The starting design is an antibody Fv directed at a DUF503 domain-containing protein from Chloroflexota. Every structure and every effect on binding described here comes from computation, not experiment.

Target sequence: MNVAVCALKFRLPENHSLKGKRQIVHSITGRLQNRFHVTAAEVEGQGLWQVCTIGIACVSNCGEHARETIEHAVAFVVEGYPDIEVLGVRMEVIPVD

Starting design: VH: QVQLKQSDAELVKPGASVKISCKASGYTFTGYTMHWVKQKPEQGLDWIGYINPGNGYTKYNEKFKDKVTLTADKSSSTASMHLNSLTSEDSAVYFCKRGGFYYDYWGQGTTLTVSS VL: DILMTQSHKFMSTSVGDRVSITCKASQDVLMLVAWYQQKPGRSPKVLIYSASNRYTGVPDRFTGSGSGTDFTLTISNVQSEDLTDYFCQQYLYFPYTFGVGTKLELK

Here is the predicted structure of the unmutated complex.
């Protein structure tokens, strides 16, 4: 069994409130979960208006498939939210007995 | 019917400033970012930056931040690039491009020649 | 800045051939790579986005592949109108960066 995990860190340069950020984060995580059947949540920076880290996780019996799912999820965010600035992507596939 | 129409070619002297414009039609101007790209002959493309006409936000490639100022005028649906302190290194074709990849729209290019 | 390297500035081919143009990113850009075609005196146009998605109206002889750092544009059954310039671009991180291009020429 394999678990792919990703930390997607990005900036929302024109967001000026925590409420606005939370609405955008809720939209992103909800769409990721519905479209890719992944777990997604904000994992860092909850108090920051313009910086967000979203954790994305996917379980599969094939590590290559789990990684591809995460890559498509990140691409979906980048292509669907053109005003975000990606600050970092960290990805790892973890075998689990 | 989306069109990006750029201003005519410019011939300017070193040290001058120039404004290259990109007039958008056939879509909601404020709904998409506008990107700018530089192309010198026989060289690759350099991404200059973008402007979001809806909120005025700009992002610049660091190598152009002191050379270029991007603006957008909602009333005329026109994005503009202002280049200052021109040198021969600024001679190039400059393109505007609407942001996104689901629909690929480029201006026709504006040739800037800086001659001493 | 992420360097996008196209190893061949020029490639010679014949009409009807299969040719592959490669592009290597200096760091992992996932699948966020686009391929452009540019004819002389014209603006670039997108052929491929997200590494392998063909843009609307692009002939199926153009295929893109790869992820991470290694990307390929393959042109099967090369046509005379295909003998022009091709660029890769990453769009994961700002600044967006392009390869220097590959010119496809008649052998």
């Amino acid at each position: 069994m394999n678990v792919a995990v990703c930390a997607l860190k990005f900036r929302l340069p024109e967001n000026h409130s925590l409420k606005g950020k939370r609405q955008i984060v809720h939209s992103i995580t909800g769409r990721l979960q519905n479209r890719f059947h992944v777990t997604a949540a904000e994992v860092e920076g909850q108090g920051l208006w313009q910086v967000c880290t979203i954790g994305i996780a996917c379980v599969s019996n094939c590590g290559e498939h789990a990684r591809e799912t995460i890559e498509h999820a990140v691409a979906f965010v980048v292509e669907g939210y053109p005003d975000i600035e990606v600050l970092g992507v960290r990805m790892e596939v973890i075998p689990v007995d | 019917q989306v069109q990006l129409k750029q201003s005519d070619a410019e011939l300017v002297k070193p040290g001058a400033s120039v404004k290259i414009s990109c007039k958008a039609s056939g879509y909601t101007f404020t709904g998409y970012t506008m990107h700018w790209v530089k192309q010198k002959p026989e060289q690759g493309l350099d991404w200059i930056g973008y402007i979001n006409p809806g909120n005025g936000y700009t992002k610049y490639n660091e190598k152009f931040k002191d050379k270029v100022t991007l603006t957008a005028d909602k009333s005329s649906s026109t994005a503009s690039m202002h280049l200052n302190s021109l040198t021969s290194e600024d001679s190039a074709v400059y393109f505007c491009k609407r942001g996104g990849f689901y629909y690929d729209y480029w201006g026709q290019g504006t040739t800037l020649t800086v001659s001493s | 800045d992420i360097l996008m390297t196209q190893s061949h500035k020029f490639m010679s081919t014949s009409v009807g051939d299969r040719v592959s143009i490669t592009c290597k990113a200096s760091q992992d850009v996932l699948m966020l790579v686009a391929w452009y075609q540019q004819k002389p005196g014209r603006s670039p146009k997108v052929l491929i986005y997200s590494a392998s998605n063909r843009y609307t109206g692009v002939p199926d002889r153009f295929t893109g592949s790869g992820s991470g750092t290694d990307f390929t544009l393959t042109i099967s059954n090369v046509q005379s109108e295909d003998l022009t310039d091709y660029f890769c671009q990453q769009y994961l991180y700002f600044p967006y960066t392009f390869g220097v291009g590959t010119k496809l020429e008649l052998k």

Numbering runs sequentially along each chain, without an antibody numbering scheme. Binder residues are marked VH or VL, and unmarked residues belong to the target.

VL lies across a helix and a strand of the target. VL Leu30, Met31 and Leu32 cover the helix from Glu71 to Glu79, while VL Leu92, Tyr93 and Phe94 follow the strand from Glu85 to Val89. VL Ser50 and Tyr91 hydrogen-bond to Glu79, and VL Asp28 pairs with Arg67. VH reaches the neighbouring loops: VH Asn52 hydrogen-bonds to Asp83, and VH Asn55 and Tyr57 rest against Glu14. VH Lys59 forms a salt bridge with Glu85. This design is the first running best.

Consider VL L92Y. Does it raise, lower, or preserve predicted binding?

Result: It lowers it sharply. VL Leu92, in CDR-L3, nestles against Val86 and Val89, whereas the mutant cannot be placed on the target with confidence. A long aromatic ring with a polar tip may simply not fit against these valines.

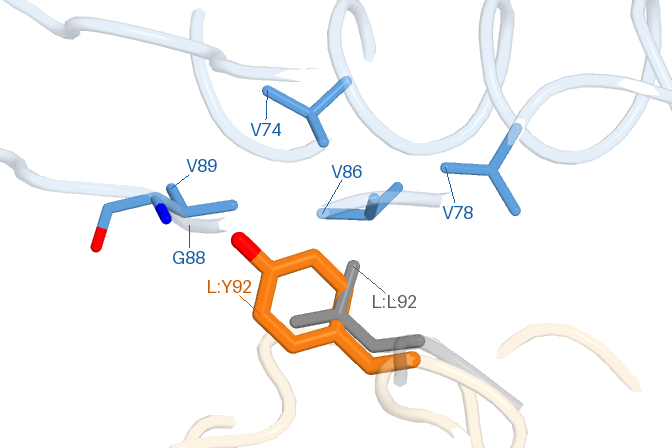
VL L92Y overlaid on the earlier pose near Val86 and Val89, with the old side chain gray, the new one orange and target residues blue. The close-ups each come from a single predicted structure, whose polar contacts are dashed; the text follows the consensus of the predictions, so the two can differ.

Should you prioritize VH Y102N when choosing which binders to make?

Result: There is no particular reason to, as predicted binding is about unchanged. VH Tyr102, in CDR-H3, only grazes Glu79, and asparagine makes no lasting contact, so there is probably little to lose.

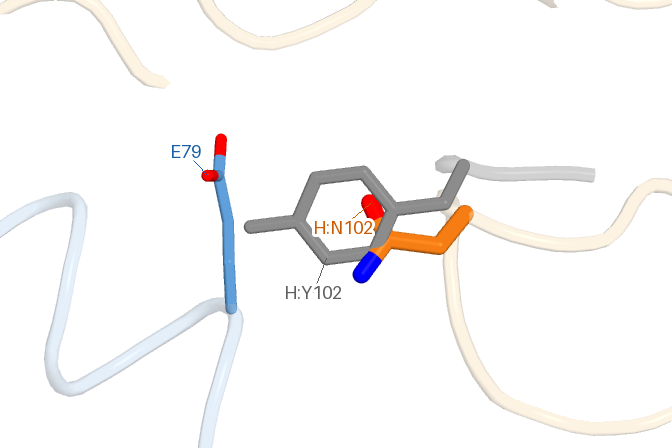
VH Y102N beside Glu79.

If we swap in VH N55R, Y57F and Y102F with VL L30A, does the binder hold the target any differently?

Result: Yes, its modelled hold is far weaker. VH Arg55 adds a salt bridge to Asp83, and both phenylalanines keep the tyrosines' contacts, but VH Lys59 stops packing against Glu85. VL Ala30 gives up leucine's packing on Glu71, Val74 and Val89. That lost hydrophobic cover is a plausible cause, though the mutations are not separated.

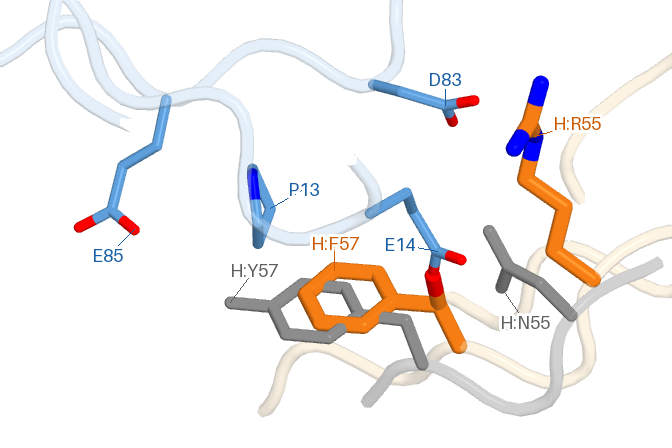
VH Y57F and N55R with Pro13, Glu14, Asp83 and Glu85.

Where does VH G100P land relative to the running best?

Result: Above it in predicted binding, so it becomes the running best. VH Gly100 has no stable contact, while proline packs against Pro82. VH Tyr102 also gains a hydrogen bond to the Glu79 backbone, although VH Asn55 loses its packing on Glu14. Proline probably helps by adding nonpolar surface and stiffening CDR-H3.

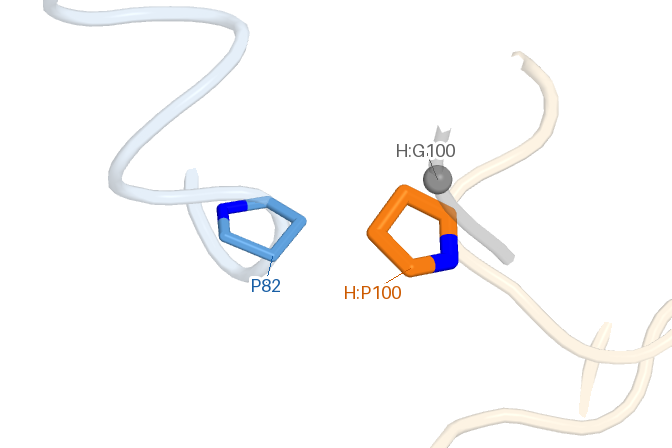
VH G100P beside Pro82.

Do VL D28W, L30W, L32W and F94K together leave binding better or worse than in the running best?

Result: Far worse, by prediction. VL Trp28 loses the salt bridge to Arg67, VL Trp30 moves off Val74 toward Arg90, and VL Trp32 trades Ala75, Val78 and Glu79 for Glu71 and Val74. VL Lys94 leaves Glu85 to bond with the backbone of Pro82 and Ile84. The binder shifts, and VH loses hydrogen bonds to Glu14 and Glu79. The tryptophans may be too bulky for the original seating, a cost the new contacts do not repay.

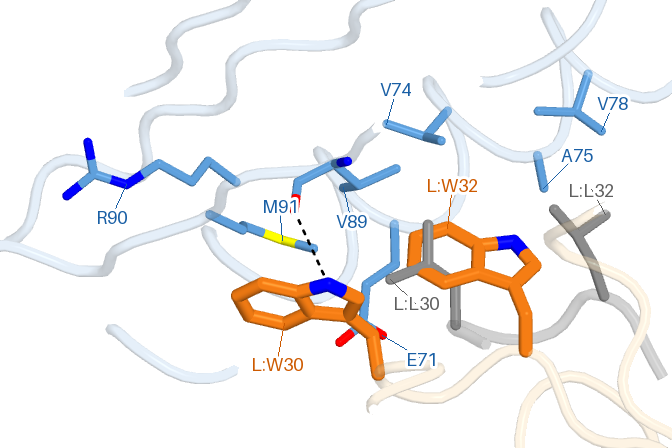
VL L32W and L30W with Glu71, Val74, Ala75, Val78, Val89, Arg90 and Met91.

Does the binder bind better with VL L30D, L32W, S50T and Y93F?

Result: No, it is predicted to bind far worse, and no reliable pose emerges. The original residues cover both helix and strand and hydrogen-bond to Glu79 and Val89. VL Asp30 would bring a negative charge to a hydrophobic patch beside Glu71, and VL Trp32 could crowd the helix, but neither explanation can be confirmed here.

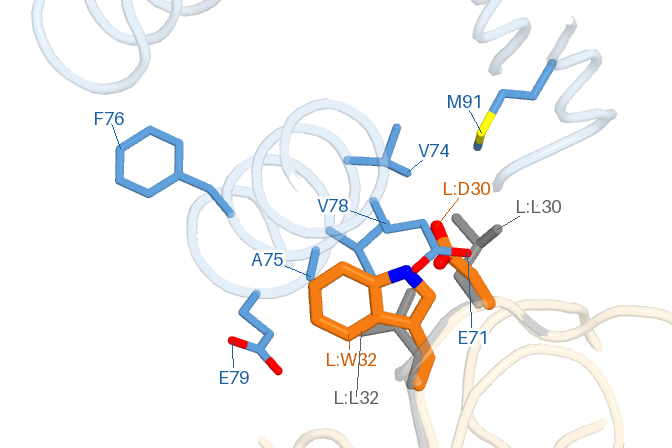
VL L32W and L30D overlaid on the earlier pose near Glu71, Val74, Ala75, Val78, Glu79 and Met91.

Consider VH T33Y and N52Y with VL Y91H and Y93I. Do they raise, lower, or preserve binding?

Result: They lower predicted binding greatly. VH Tyr33 gains packing and a backbone hydrogen bond at Asp83, but VH Tyr52 lacks the hydrogen bond that asparagine makes to Glu14 in the running best. VL His91 loses hold of Glu79, and VL Ile93 only brushes the strand that tyrosine lay against. These scattered losses seem to outweigh the local gain.

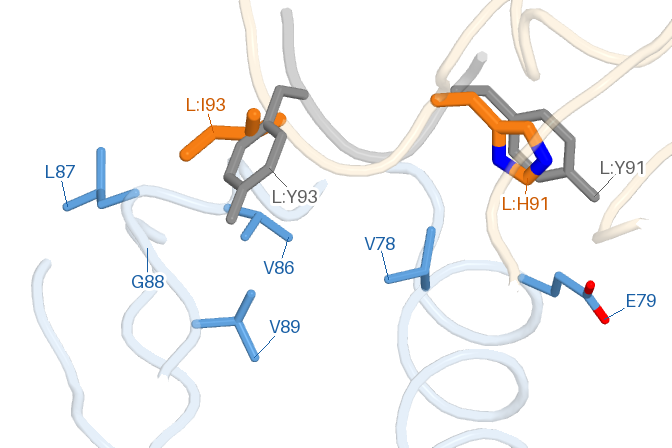
VL Y93I and Y91H with Val78, Glu79 and the strand from Val86 to Val89.

Should you prioritize VH N55L combined with VL L32K, Y93W and F94Y?

Result: No, expected binding falls steeply, and the model finds no convincing placement. Leucine cannot reproduce the side-chain hydrogen bond from VH Asn55 to Glu14, VL Lys32 would put a charge against Ala75 and Val78, and the CDR-L3 rings grow where they meet the strand. Any of these could contribute.

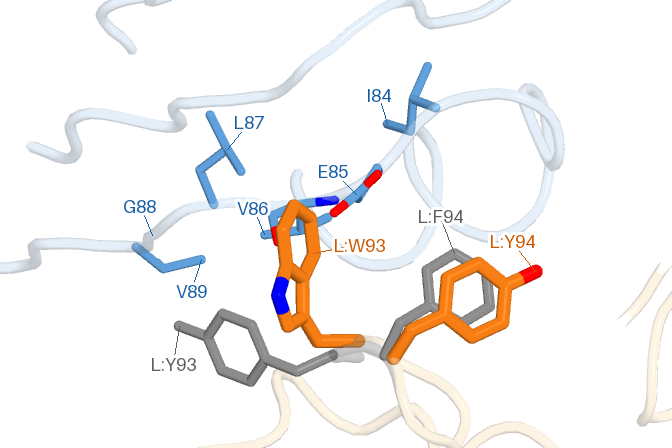
VL Y93W and F94Y overlaid on the earlier pose beside Ile84 through Val89.

If we swap in VL M31I, does the binder hold on any differently?

Result: Yes, it is predicted to hold on better, and the mutation is carried forward. Isoleucine packs on Glu71, His72 and Ala75 just as methionine does, and VL Leu32 even loses its packing on Glu79. The contacts do not explain the gain, though a less flexible side chain may pay a smaller price for settling onto the helix.

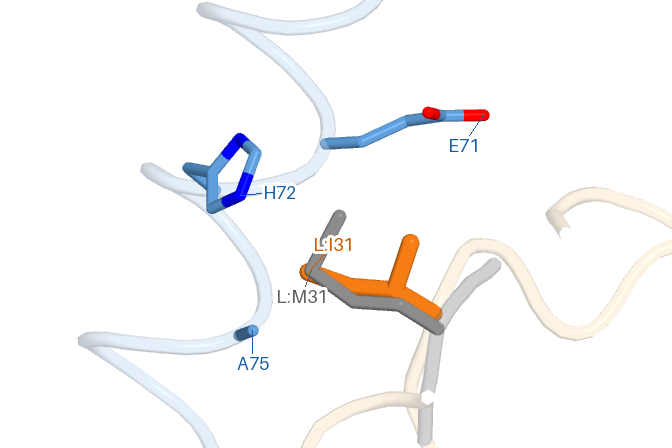
VL M31I against Glu71, His72 and Ala75.

Where does VH Y103S land relative to the running best?

Result: On par in predicted binding, and it is not adopted. Neither residue makes steady contact with the target from this CDR-H3 position, which probably explains why the ring can go.

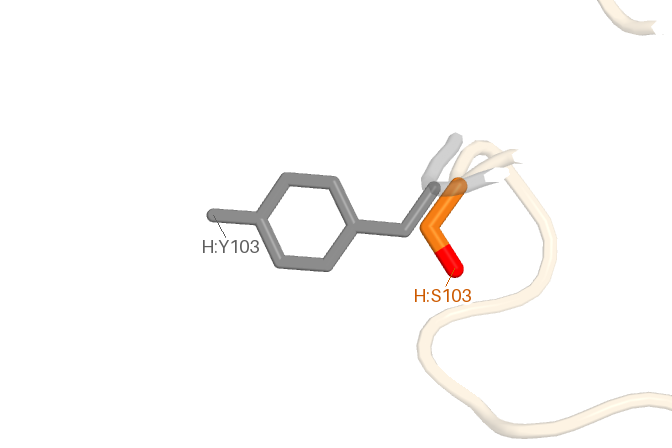
VH Y103S, with no target residue near enough to draw.

Does VL S50G leave binding better or worse?

Result: Neither, as modelled binding looks about equal. VL Ser50, in CDR-L2, hydrogen-bonds to Glu79, which glycine hardly reaches. The bond appears dispensable, perhaps because VL Tyr91 also engages that glutamate. Serine stays.

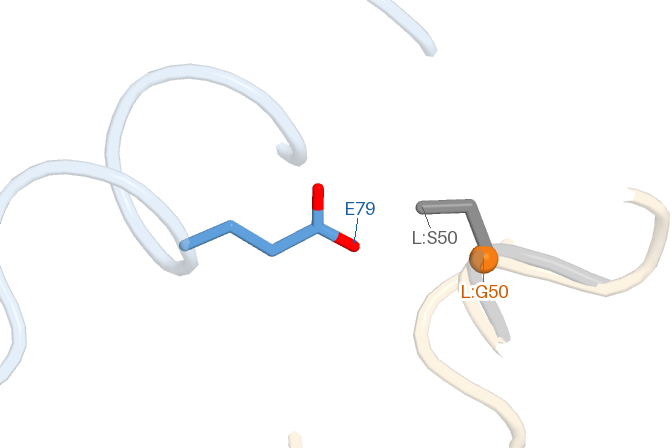
VL S50G beside Glu79.

Does the binder bind better with VL Y93F?

Result: No, the prediction is about the same. Phenylalanine keeps the packing on Val86 and Gly88 but drops the hydrogen bond to the Val89 backbone, suggesting that the ring matters more than its hydroxyl. Tyrosine stays.

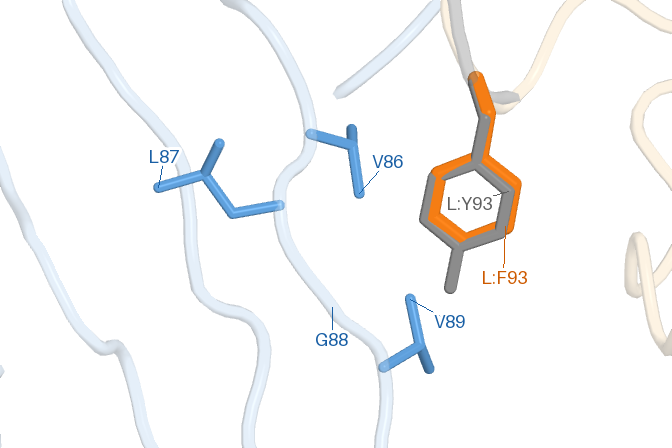
VL Y93F along Val86, Leu87, Gly88 and Val89.

Consider VL L30K. Does it raise, lower, or preserve binding?

Result: It lowers predicted binding. VL Leu30 bridges helix and strand, touching Glu71, Val74, Val89 and Met91, while lysine keeps only Val89. No salt bridge to Glu71 appears in compensation. This mostly nonpolar spot seems to suit a branched hydrophobic side chain better than a flexible, charged one.

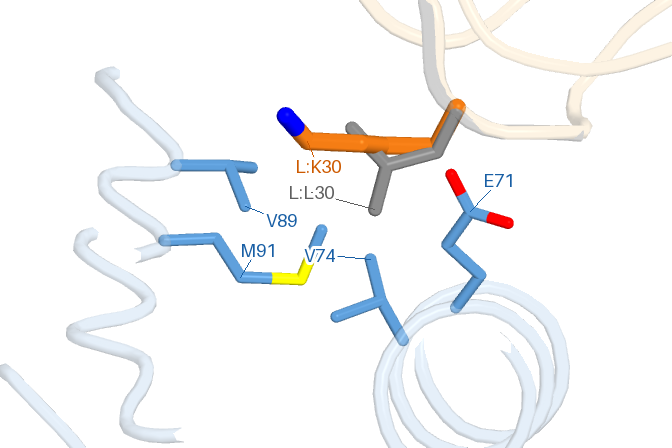
VL L30K among Glu71, Val74, Val89 and Met91.

Should you prioritize VH N55R on its own?

Result: Not especially, since computed binding stays level. Arginine exchanges the hydrogen bond to Glu14 for glancing contact with Glu14 and His16, and VL Asp28 comes close to the like-charged Glu71. A positive charge near an acidic loop evidently guarantees nothing. The outcome also suggests that N55R alone does not account for the earlier drop in the mutant carrying VL L30A.

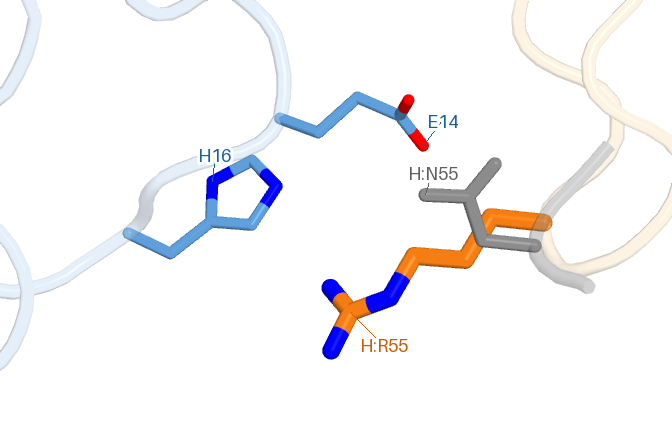
VH N55R near Glu14 and His16.

If we swap in VH N52D and G99E with VL I31N and Y91N, does the hold change?

Result: Yes, the binder loses much of its predicted hold. VH Asp52 gives up the hydrogen bond to Glu14 and sits near both Glu14 and Asp83, while VH Glu99 packs on Pro82 but also approaches Asp83. VL Asn31 retains only Glu71, and both VL Asn91 and VH Tyr102 lack the former hydrogen bonds to Glu79. Charge repulsion and thinner packing probably share the blame.

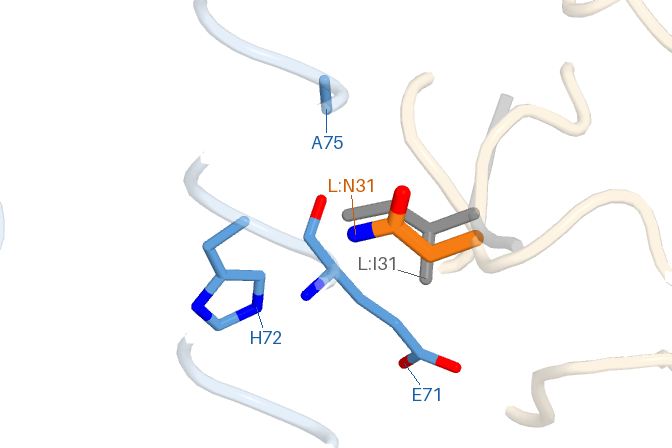
VL I31N with Glu71, His72 and Ala75.

Where does the mutant with VH N55I and Y102F plus VL L30S and Y93F land?

Result: Far below the running best in the predictions. The pose changes, and VH Ile55 merely packs on Glu14 without a hydrogen bond. VH Phe102, VL Ser30 and VL Phe93 all lose steady contact. Since Y93F is tolerated alone, its detachment probably reflects the shift, with the loss of VL Leu30 again a suspect.

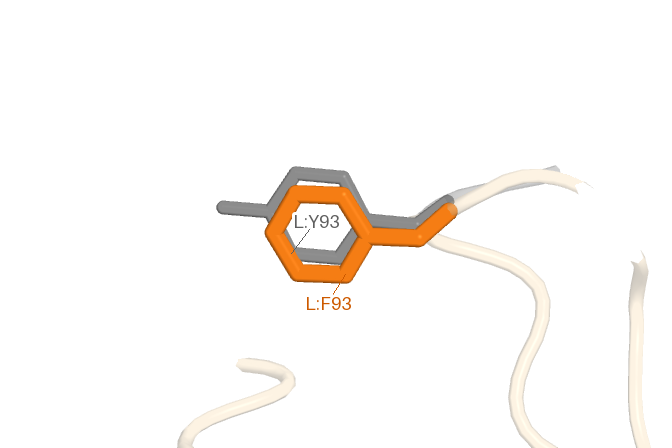
VL Y93F with the old binder overlaid on the new pose and no target residue near enough to draw.

Does VL L92I leave binding better or worse?

Result: Neither, for predicted binding is roughly equal, and leucine is kept. Isoleucine holds Val86 but lets go of Val89, while VL Leu32 regains packing on Glu79. Set beside L92Y, this suggests that the site accepts aliphatic side chains of about leucine's size.

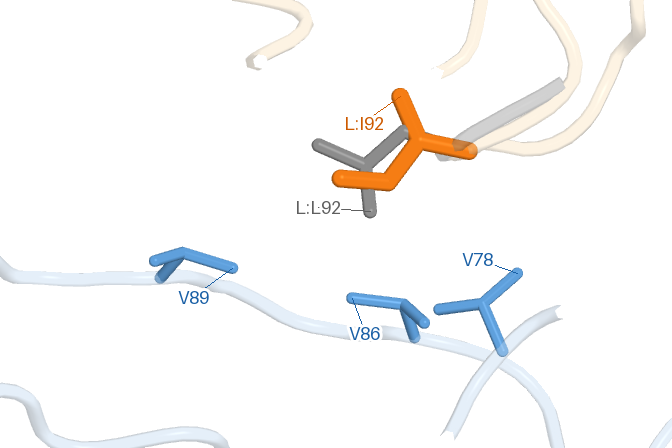
VL L92I with Val78, Val86 and Val89.

Does the binder bind better with VH T33H, N55S and Y102T plus VL N53T?

Result: Yes, it is predicted to bind better, and all four mutations are kept. In CDR-H1, VH Thr33 scarcely reaches Asp83, whereas histidine hydrogen-bonds to it and packs on both Pro82 and Asp83. VH Ser55 preserves the bond to Glu14, VH Thr102 packs on Glu79 without the backbone bond, and VL position 53 stays out of contact. The histidine is the most visible gain, but no mutant isolates its contribution.

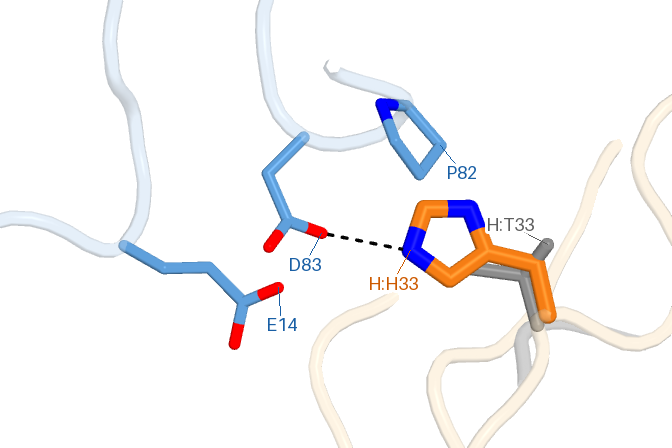
VH T33H with Glu14, Pro82 and Asp83.

This last mutant is the best design overall, with a confidently modelled interface and predicted binding far above the start. It carries VH T33H, N55S, G100P and Y102T, and VL M31I and N53T.

Final design: VH: QVQLKQSDAELVKPGASVKISCKASGYTFTGYHMHWVKQKPEQGLDWIGYINPGSGYTKYNEKFKDKVTLTADKSSSTASMHLNSLTSEDSAVYFCKRGPFTYDYWGQGTTLTVSS VL: DILMTQSHKFMSTSVGDRVSITCKASQDVLILVAWYQQKPGRSPKVLIYSASTRYTGVPDRFTGSGSGTDFTLTISNVQSEDLTDYFCQQYLYFPYTFGVGTKLELK

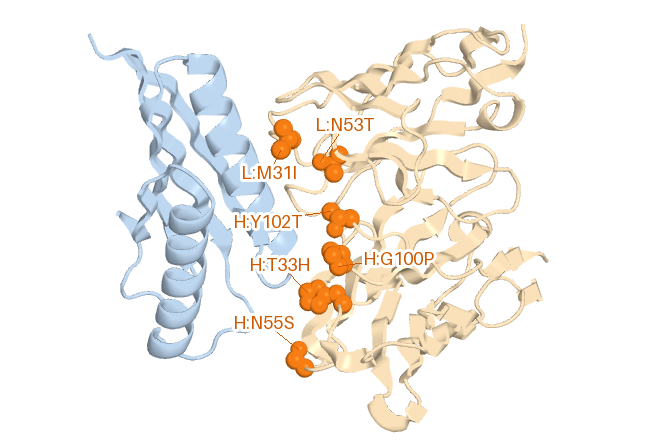
The final complex, with the target pale blue, the binder pale orange and side chains that differ from the start as orange spheres.

For this target, the predictions favor moderately sized hydrophobic residues over the helix and strand: leucine at VL 30 and 32, isoleucine at VL 31, and leucine or isoleucine at VL 92. Tyrosine or phenylalanine suits VL 93, against Val86 and Gly88. The evidence for VL Leu32, and for keeping VL Tyr91 on Glu79 and VL Phe94 on Glu85, comes only from combined mutants.

Around the acidic loops, the best design uses hydrogen-bond donors, with VH His33 at Asp83 and VH Asn52 and Ser55 at Glu14, while VH Lys59 pairs with Glu85. Proline is favored at VH 100, although its contact with Pro82 is not evident in the final model. VL 50 and VH 55, 102 and 103 each tolerate some change.

The predictions argue against tyrosine at VL 92 and lysine at VL 30. Less directly, they discourage shrinking VL 30, crowding CDR-L1 with tryptophans, and placing acidic residues next to Glu14 and Asp83.